The target is NADH dehydrogenase [ubiquinone] 1 alpha subcomplex subunit 8-A, from Streptophytina.

Target sequence: MASATVDPSGNPIPTSAVLMAASKHLAVKCRSENLAFIKCKKKDPNPEKCLDKGREVTHCVLNLLKSLHQTCPKELDAYAGCLYYYTNEFDLCRKEQEVFEKACSLSE

Starting nanobody binder, numbered sequentially along the chain: QVQLVESGGGLVQSGDSLRLSCTASGRSLFAGIMGWYRQAPGKRRELVADILLSGRAKYADSVKGRFTISRDNTKDTVYLQMNSLKPEDTAVYYCNAKLIIFNVNYWGKGTQVTVSS

Computed backbone of the complex, before any changes:
Amino acid sequence: MASATVDPSGNPIPTSAVLMAASKHLAVKCRSENLAFIKCKKKDPNPEKCLDKGREVTHCVLNLLKSLHQTCPKELDAYAGCLYYYTNEFDLCRKEQEVFEKACSLSE
Amino acid sequence: QVQLVESGGGLVQSGDSLRLSCTASGRSLFAGIMGWYRQAPGKRRELVADILLSGRAKYADSVKGRFTISRDNTKDTVYLQMNSLKPEDTAVYYCNAKLIIFNVNYWGKGTQVTVSS
Repeated sequence: MASATVDPSGNPIPTSAVLMAASKHLAVKCRSENLAFIKCKKKDPNPEKCLDKGREVTHCVLNLLKSLHQTCPKELDAYAGCLYYYTNEFDLCRKEQEVFEKACSLSE
Repeated sequence: QVQLVESGGGLVQSGDSLRLSCTASGRSLFAGIMGWYRQAPGKRRELVADILLSGRAKYADSVKGRFTISRDNTKDTVYLQMNSLKPEDTAVYYCNAKLIIFNVNYWGKGTQVTVSS
């Protein structure tokens, strides 16, 4: 129903605070895409040769953030907001983290 | 379309109190951070106070102890209780809402607060 009017797609933007808030979910959900990209880079250091794998990582990240926004939008924004507010000081945002991880489980 | 609508401004005397409110119009927002900024003529817009969804808040030094920010998350509304007003508090006060996941700021059109000596 409600979405931001300045984002025409309504998709989350992967800023530092948002990525840090979702970091555990990203590590779990996008593990294989990340490993494939790293393996490609080790095999061929030419950055143009791994663009396909990089795009797969980006696609996974954006899809995960979209999924988290659909499942727990308030909790994600609250946790990312706290991290933004305190410049990624995780210790200051443990309450928001616990609420977010309860609303959006890591074991998907 | 989302708009922030401020109310509660006006002309008061030094020492008086005012309560500003700001409500999201059009659609519900669950902004991670809401706040109040102010701008006096010829000066830059400055933060007065902002508040997390949890209720934790920060204040500019110039208003600490006199102003209190609060929010009602069920109404997407933020309030600023301004006590012991001084002529230096004269400004247009703007409501702000930050949607962190979209990296977007919404701004109200502002409400004038004028404090006469």

All structures and effects here come from comparing computed models of the interface, and none has been measured.

## Mutant 1: I33F/R56I

Problem: The binder's Ile33, in CDR1, rests against the target's Tyr84 and Tyr85. Arg56, in CDR2, touches Tyr86, hydrogen-bonds to the Leu92 backbone and forms a salt bridge with Glu96. Does I33F/R56I improve binding?

Solution: No, predicted binding is far worse, and the starting design remains the current lead. The mutant cannot be placed reliably. Isoleucine cannot supply arginine's charge, and phenylalanine may crowd the tyrosines, but either swap could be responsible.

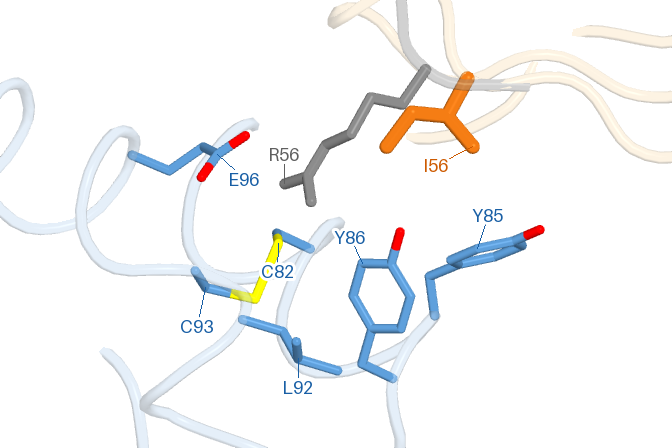
R56I near the target's Tyr86, Leu92 and Glu96, with the old side chain gray, the new one orange and target residues blue. Only one of the repeated predictions is pictured each time, with dashes for its possible hydrogen bonds; only those that persist from model to model count as bonds in the text.

## Mutant 2: D50I/Y106I

Problem: Asp50, in CDR2, touches and hydrogen-bonds to the target's Tyr85, while Tyr106, in CDR3, lies against its Ala4. Is D50I/Y106I an upgrade?

Solution: No, a predicted downgrade. The binding position is too uncertain to read contacts from, though losing aspartate's hydrogen-bonding side chain is a plausible cost.

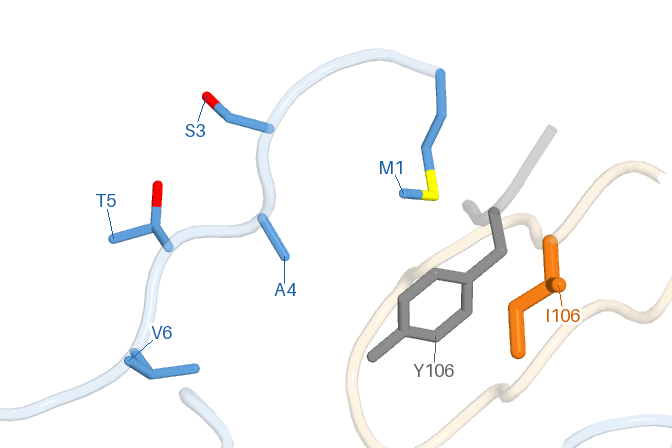
Y106I beside the target's Ser3, Ala4 and Thr5.

## Mutant 3: L53T/F102Y

Problem: Leu53, in CDR2, touches the target's Ala78, and Phe102, in CDR3, meets its Gly10, Asn11, Pro12 and His69. True or false: L53T/F102Y and the current lead bind about equally.

Solution: False; the mutant is predicted to bind better and becomes the current lead. Thr53 still touches Ala78. Tyr102 trades Pro12 for Pro8 and hydrogen-bonds to His69 and the Pro8 backbone. Its hydroxyl may help, although the smaller residue at 53 could matter too.

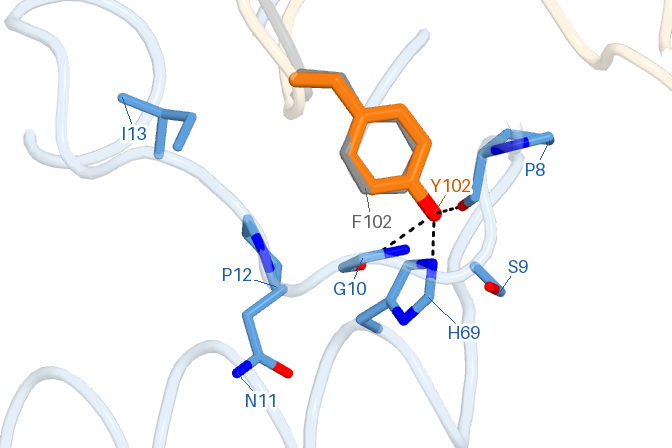
F102Y with the target's Pro8 to Ile13 and His69.

## Mutant 4: G32A/V104T

Problem: Gly32 hydrogen-bonds through its backbone to the target's Asp77, and Val104 has no lasting contact. Does G32A/V104T strengthen binding?

Solution: Yes, predicted binding goes up, and both swaps are carried forward. Ala32 keeps the bond and adds packing against Asp77, while Thr104 stays clear of the target. The new methyl may fill a small gap or steady CDR1, though the swaps are not tested separately. The gain comes despite Ser54 losing a bond to the target's Glu96 and Tyr102 leaving its Gly10 and Asn11.

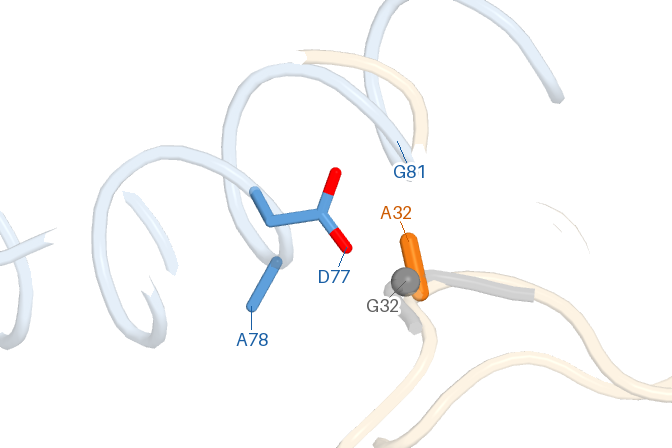
G32A near the target's Asp77, Ala78 and Gly81.

## Mutant 5: S54G/N105Q

Problem: Ser54 now only grazes the target's Glu96, and Asn105 has no regular partner. Is S54G/N105Q an upgrade?

Solution: No, more of a sidegrade in the prediction, so the current lead stays. Neither new residue holds a contact, suggesting that little is at stake here.

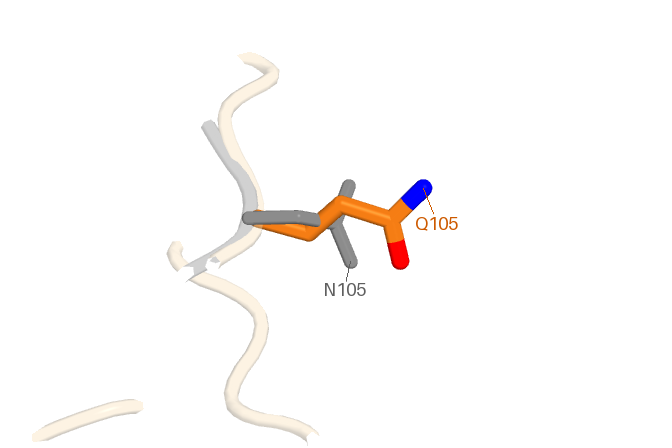
N105Q, with no target residue near enough to draw.

## Mutant 6: K98R/L99K

Problem: Lys98 and Leu99, in CDR3, each brush the target's Asp77. True or false: K98R/L99K binds about as well as the current lead.

Solution: True, the predictions are about equal, and neither swap is kept. Arg98 leans on the target's Tyr84, and Lys99 merely skims Asp77. The added positive charge forms no salt bridge in this mutant, which may explain the tie.

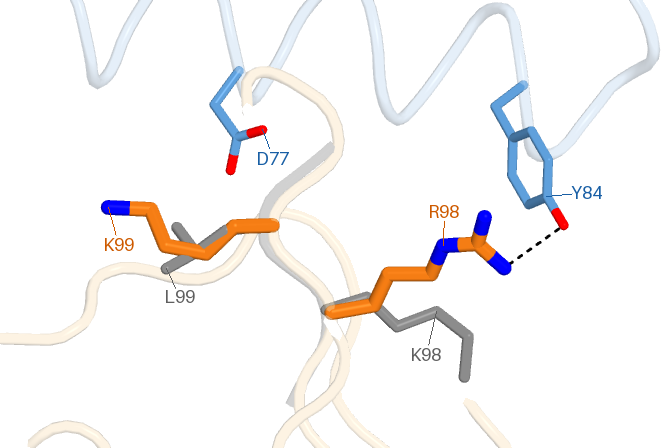
K98R and L99K with the target's Asp77 and Tyr84.

## Mutant 7: I33M/I101H

Problem: Ile33 contacts the target's Tyr84 and Tyr85. Ile101 nestles among its His69, Pro73, Leu76 and Asp77, with a backbone hydrogen bond to Asp77. Does I33M/I101H improve binding?

Solution: No, it is predicted to bind far worse. Met33 keeps both tyrosines. His101 still bonds to Asp77, but leaves Pro73, reaches Val18 and pairs backbones with Thr15. The binder's Lys58 also loses Tyr86 and a bond to Tyr85. A polar ring may suit the largely hydrophobic site at 101 poorly, though methionine could share the blame.

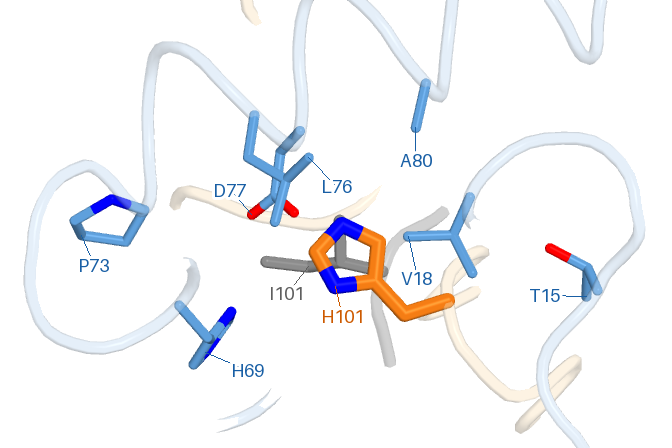
I101H among the target's Thr15, Val18, His69, Pro73, Leu76 and Asp77.

## Mutant 8: L99K/N105Q

Problem: Leu99 makes only glancing contact with the target's Asp77, and Asn105 has no steady partner. Is L99K/N105Q an upgrade?

Solution: Yes, a predicted upgrade and the new current lead. Lys99 packs against Asp77 and forms a salt bridge with it, while Gln105 remains free. Charge pairing is the likely benefit, but context matters: mutant 6 had Lys99 with neither bridge nor gain, perhaps because of the neighbouring Arg98.

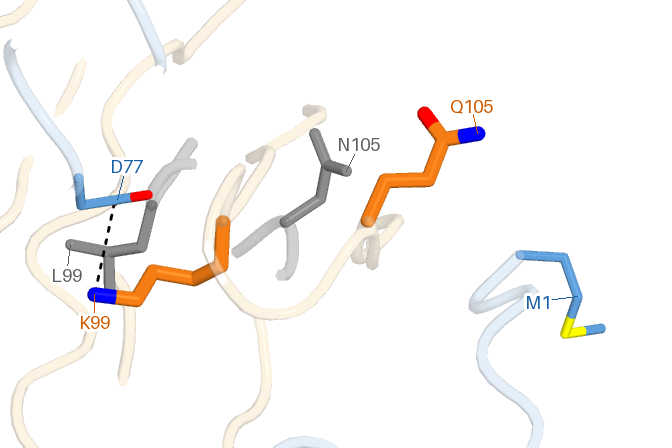
L99K and N105Q with the target's Met1 and Asp77.

## Mutant 9: F30Y/L52Y

Problem: Phe30 lies against the target's Lys74, and Leu52 against its Cys82 and Tyr85. True or false: F30Y/L52Y and the current lead bind about equally.

Solution: False; predicted binding is far worse. Tyr30 keeps Lys74. Tyr52 adds Gly81 and hydrogen-bonds to Glu96 and the Ala78 backbone, but the binder's Lys99 loses its salt bridge and Lys58 loses Tyr86. The bulky ring at 52 may shift the binder, so that local gains cost contacts elsewhere.

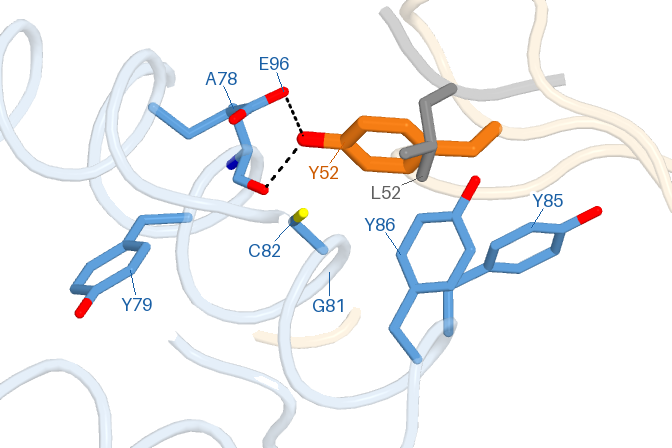
L52Y near the target's Ala78, Gly81, Cys82, Tyr85 and Glu96.

## Mutant 10: F30Y/K58F

Problem: Phe30 touches the target's Lys74. Lys58 lies along its Tyr85 and Tyr86 and makes hydrogen bonds with Tyr85. Does F30Y/K58F strengthen binding?

Solution: No, predicted binding drops sharply. Tyr30 retains its contact and Phe58 meets both tyrosines, but the bonds from position 58 disappear, along with one from Asp50 to Tyr85. Packing probably cannot replace this polar network. F30Y appears in both large losses, mutants 9 and 10, so it also remains suspect.

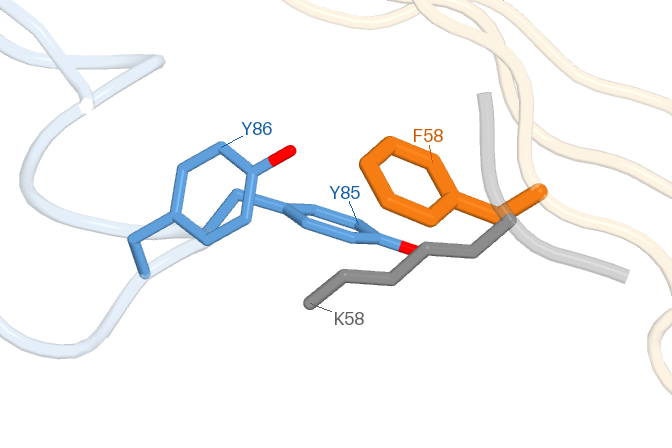
K58F beside the target's Tyr85 and Tyr86.

## Mutant 11: I51D/K98Y

Problem: Ile51 grazes the target's Tyr85, and Lys98 its Asp77 and Tyr84. Is I51D/K98Y an upgrade?

Solution: No, a large predicted downgrade. Asp51 still grazes Tyr85 and Tyr98 settles against Tyr84, so the contacts do not explain it. Position 51 usually faces a nanobody's core, where a charge could disturb the fold.

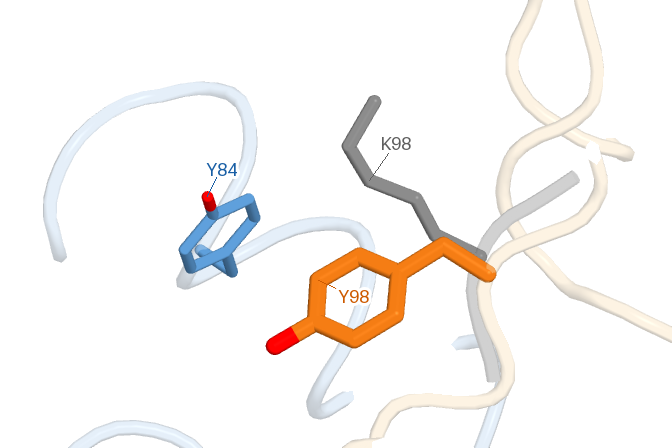
K98Y next to the target's Tyr84.

## Mutant 12: I33V/A57L

Problem: Ile33 sits against the target's Tyr84 and Tyr85, and Ala57 just reaches Tyr85. True or false: I33V/A57L matches the current lead.

Solution: False; it is predicted to bind worse. Val33 loses Tyr84 and, like Leu57, only brushes Tyr85. The binder's Lys58 also leaves Tyr86. Valine may be too short to span the tyrosine pair.

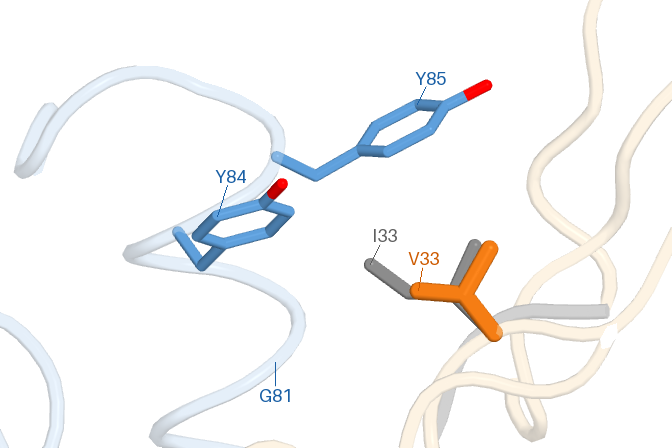
I33V near the target's Gly81, Tyr84 and Tyr85.

## Mutant 13: F30M/Y102F

Problem: Phe30 contacts the target's Lys74. Tyr102 now meets its Ser9, Asn11 and His69, hydrogen-bonding to the last. Does F30M/Y102F improve binding?

Solution: No, predicted binding stays about the same, and the current lead is kept. Met30 holds Lys74, while Phe102 gives up the bond and Ser9 but picks up Gly10 and Pro12. The hydroxyl therefore looks dispensable, unless methionine offsets its loss.

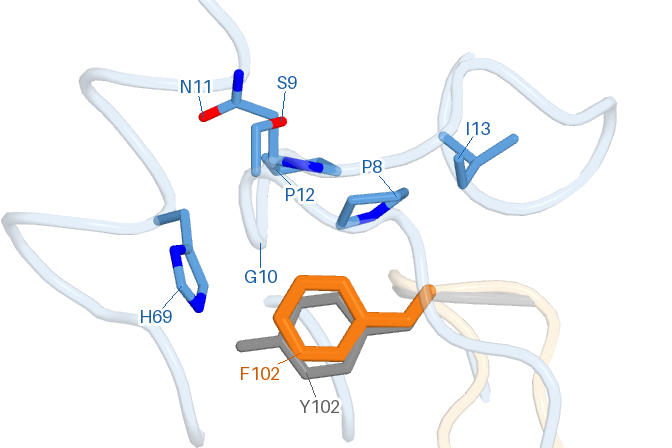
Y102F alongside the target's Pro8 to Ile13 and His69.

## Mutant 14: L52V/Y102F

Problem: Leu52 touches the target's Cys82 and Tyr85, and Tyr102 its Ser9, Asn11 and His69. Is L52V/Y102F an upgrade?

Solution: No, a steep predicted downgrade. Phe102 sits as in mutant 13, where it was tolerated, which points to Val52. This shorter side chain misses Cys82, and both salt bridges, Arg56 to the target's Glu96 and Lys99 to its Asp77, vanish. Leucine's size may help seat the whole binder.

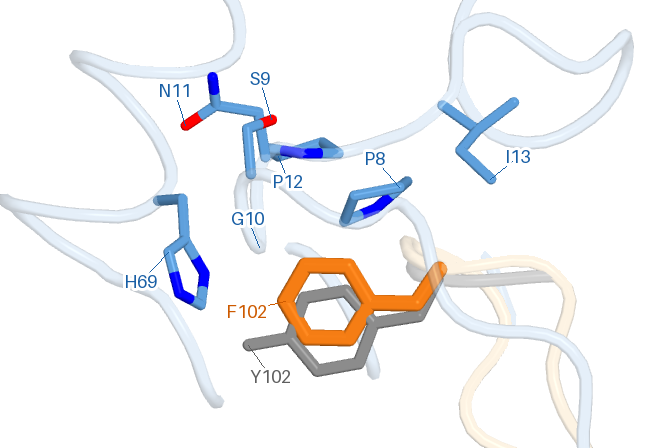
Y102F near the target's Gly10, Asn11, Pro12 and His69.

## Mutant 15: A32H/Q105F

Problem: Ala32 packs against the target's Asp77 and bonds to it through the backbone, while Gln105 has no stable contact. True or false: A32H/Q105F and the current lead bind about equally.

Solution: False; predicted binding is far worse, and no dependable arrangement emerges. Histidine may be too large for a spot that accommodates glycine and alanine, though Phe105 could contribute.

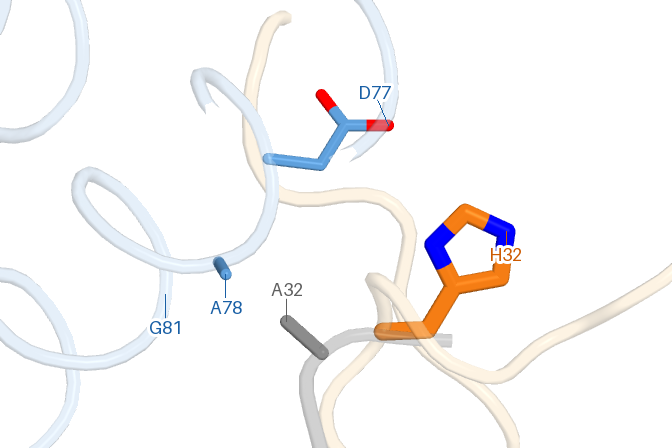
A32H near the target's Asp77, Ala78 and Gly81.

## Mutant 16: I33L/K99N

Problem: Ile33 meets the target's Tyr84 and Tyr85, and Lys99 forms a salt bridge with its Asp77. Does I33L/K99N strengthen binding?

Solution: No, it is predicted to bind worse. Leu33 keeps both tyrosines, but the shorter, neutral Asn99 loses touch with the target. The binder's Ala32 stops packing against Asp77, and Ile100 moves its backbone bond from Asp77 to Thr15. A looser hold on Asp77 is the likely cost.

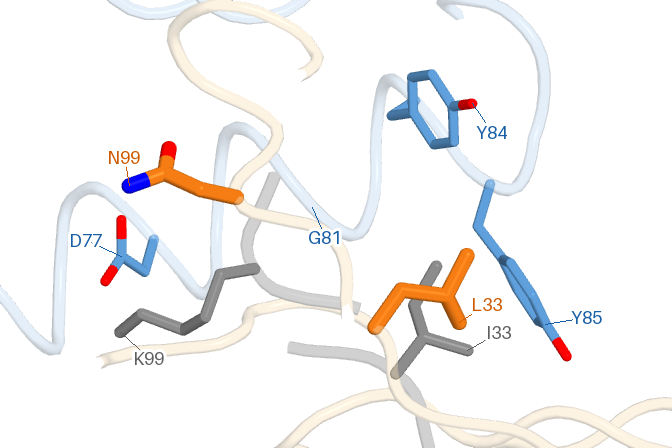
I33L and K99N with the target's Asp77, Gly81, Tyr84 and Tyr85.

## Mutant 17: D50I/T53L

Problem: Asp50 hydrogen-bonds to the target's Tyr85, and Thr53 now only skims its Ala78. Is D50I/T53L an upgrade?

Solution: No, a large predicted downgrade. Leu53 packs against Ala78, and Ile50 touches Tyr85 without bonding. The binder's Ile33 and Leu52 lose Tyr85, and Lys58 drops a bond to it. Together with mutant 2, this suggests that Asp50 organizes the contacts around that tyrosine.

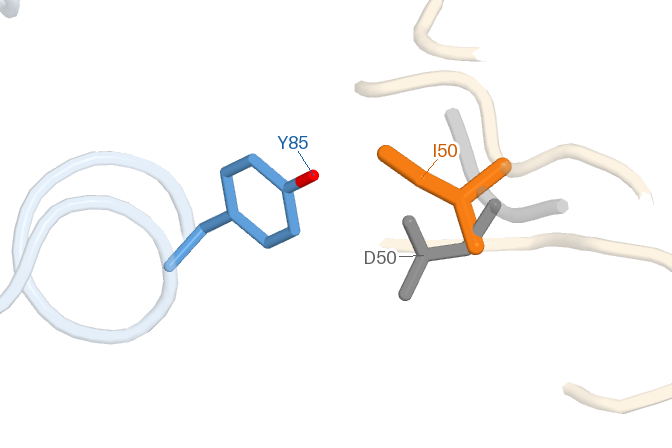
D50I beside the target's Tyr85.

## What this target wants

The best design is mutant 8, carrying G32A/L53T/L99K/F102Y/V104T/N105Q. It is predicted to bind far better than the start, with moderate confidence in the modelled interface.

Final sequence: QVQLVESGGGLVQSGDSLRLSCTASGRSLFAAIMGWYRQAPGKRRELVADILTSGRAKYADSVKGRFTISRDNTKDTVYLQMNSLKPEDTAVYYCNAKKIIYNTQYWGKGTQVTVSS

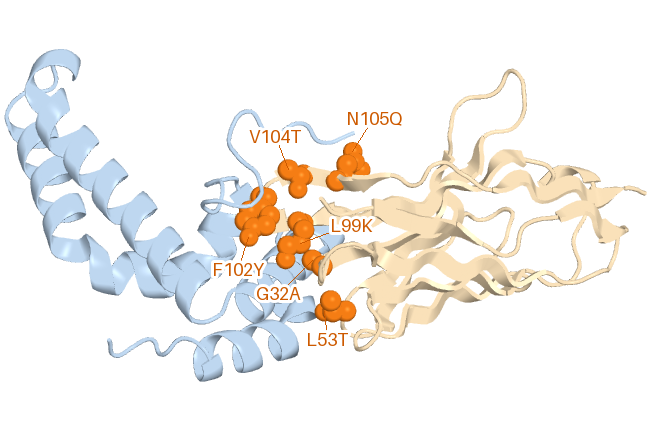
The final complex, with the target pale blue, the binder pale orange and the changed side chains as orange spheres.

The predictions favor a binder that grips two helical sites. Around the target's Tyr85, they favor medium-sized hydrophobic side chains, Ile33 and Leu52, together with the hydrogen bonds of Asp50 and Lys58. Nearby, Arg56 supplies a positive charge for the target's Glu96. Around the target's Asp77, they favor a small Ala32, a positive Lys99, and the hydrophobic Ile100 and Ile101, whose backbones bond to that aspartate.

Toward the target's N-terminal loop and His69, either tyrosine or phenylalanine appears to serve at binder position 102. Position 30 seems to accept methionine as well as phenylalanine.

The models argue against resizing 52, shortening 33, adding bulk at 32, placing a charge at 51 or a polar ring at 101, and putting hydrophobic residues at 50, 56 or 58. Because every mutant carries two swaps, these preferences remain inferences.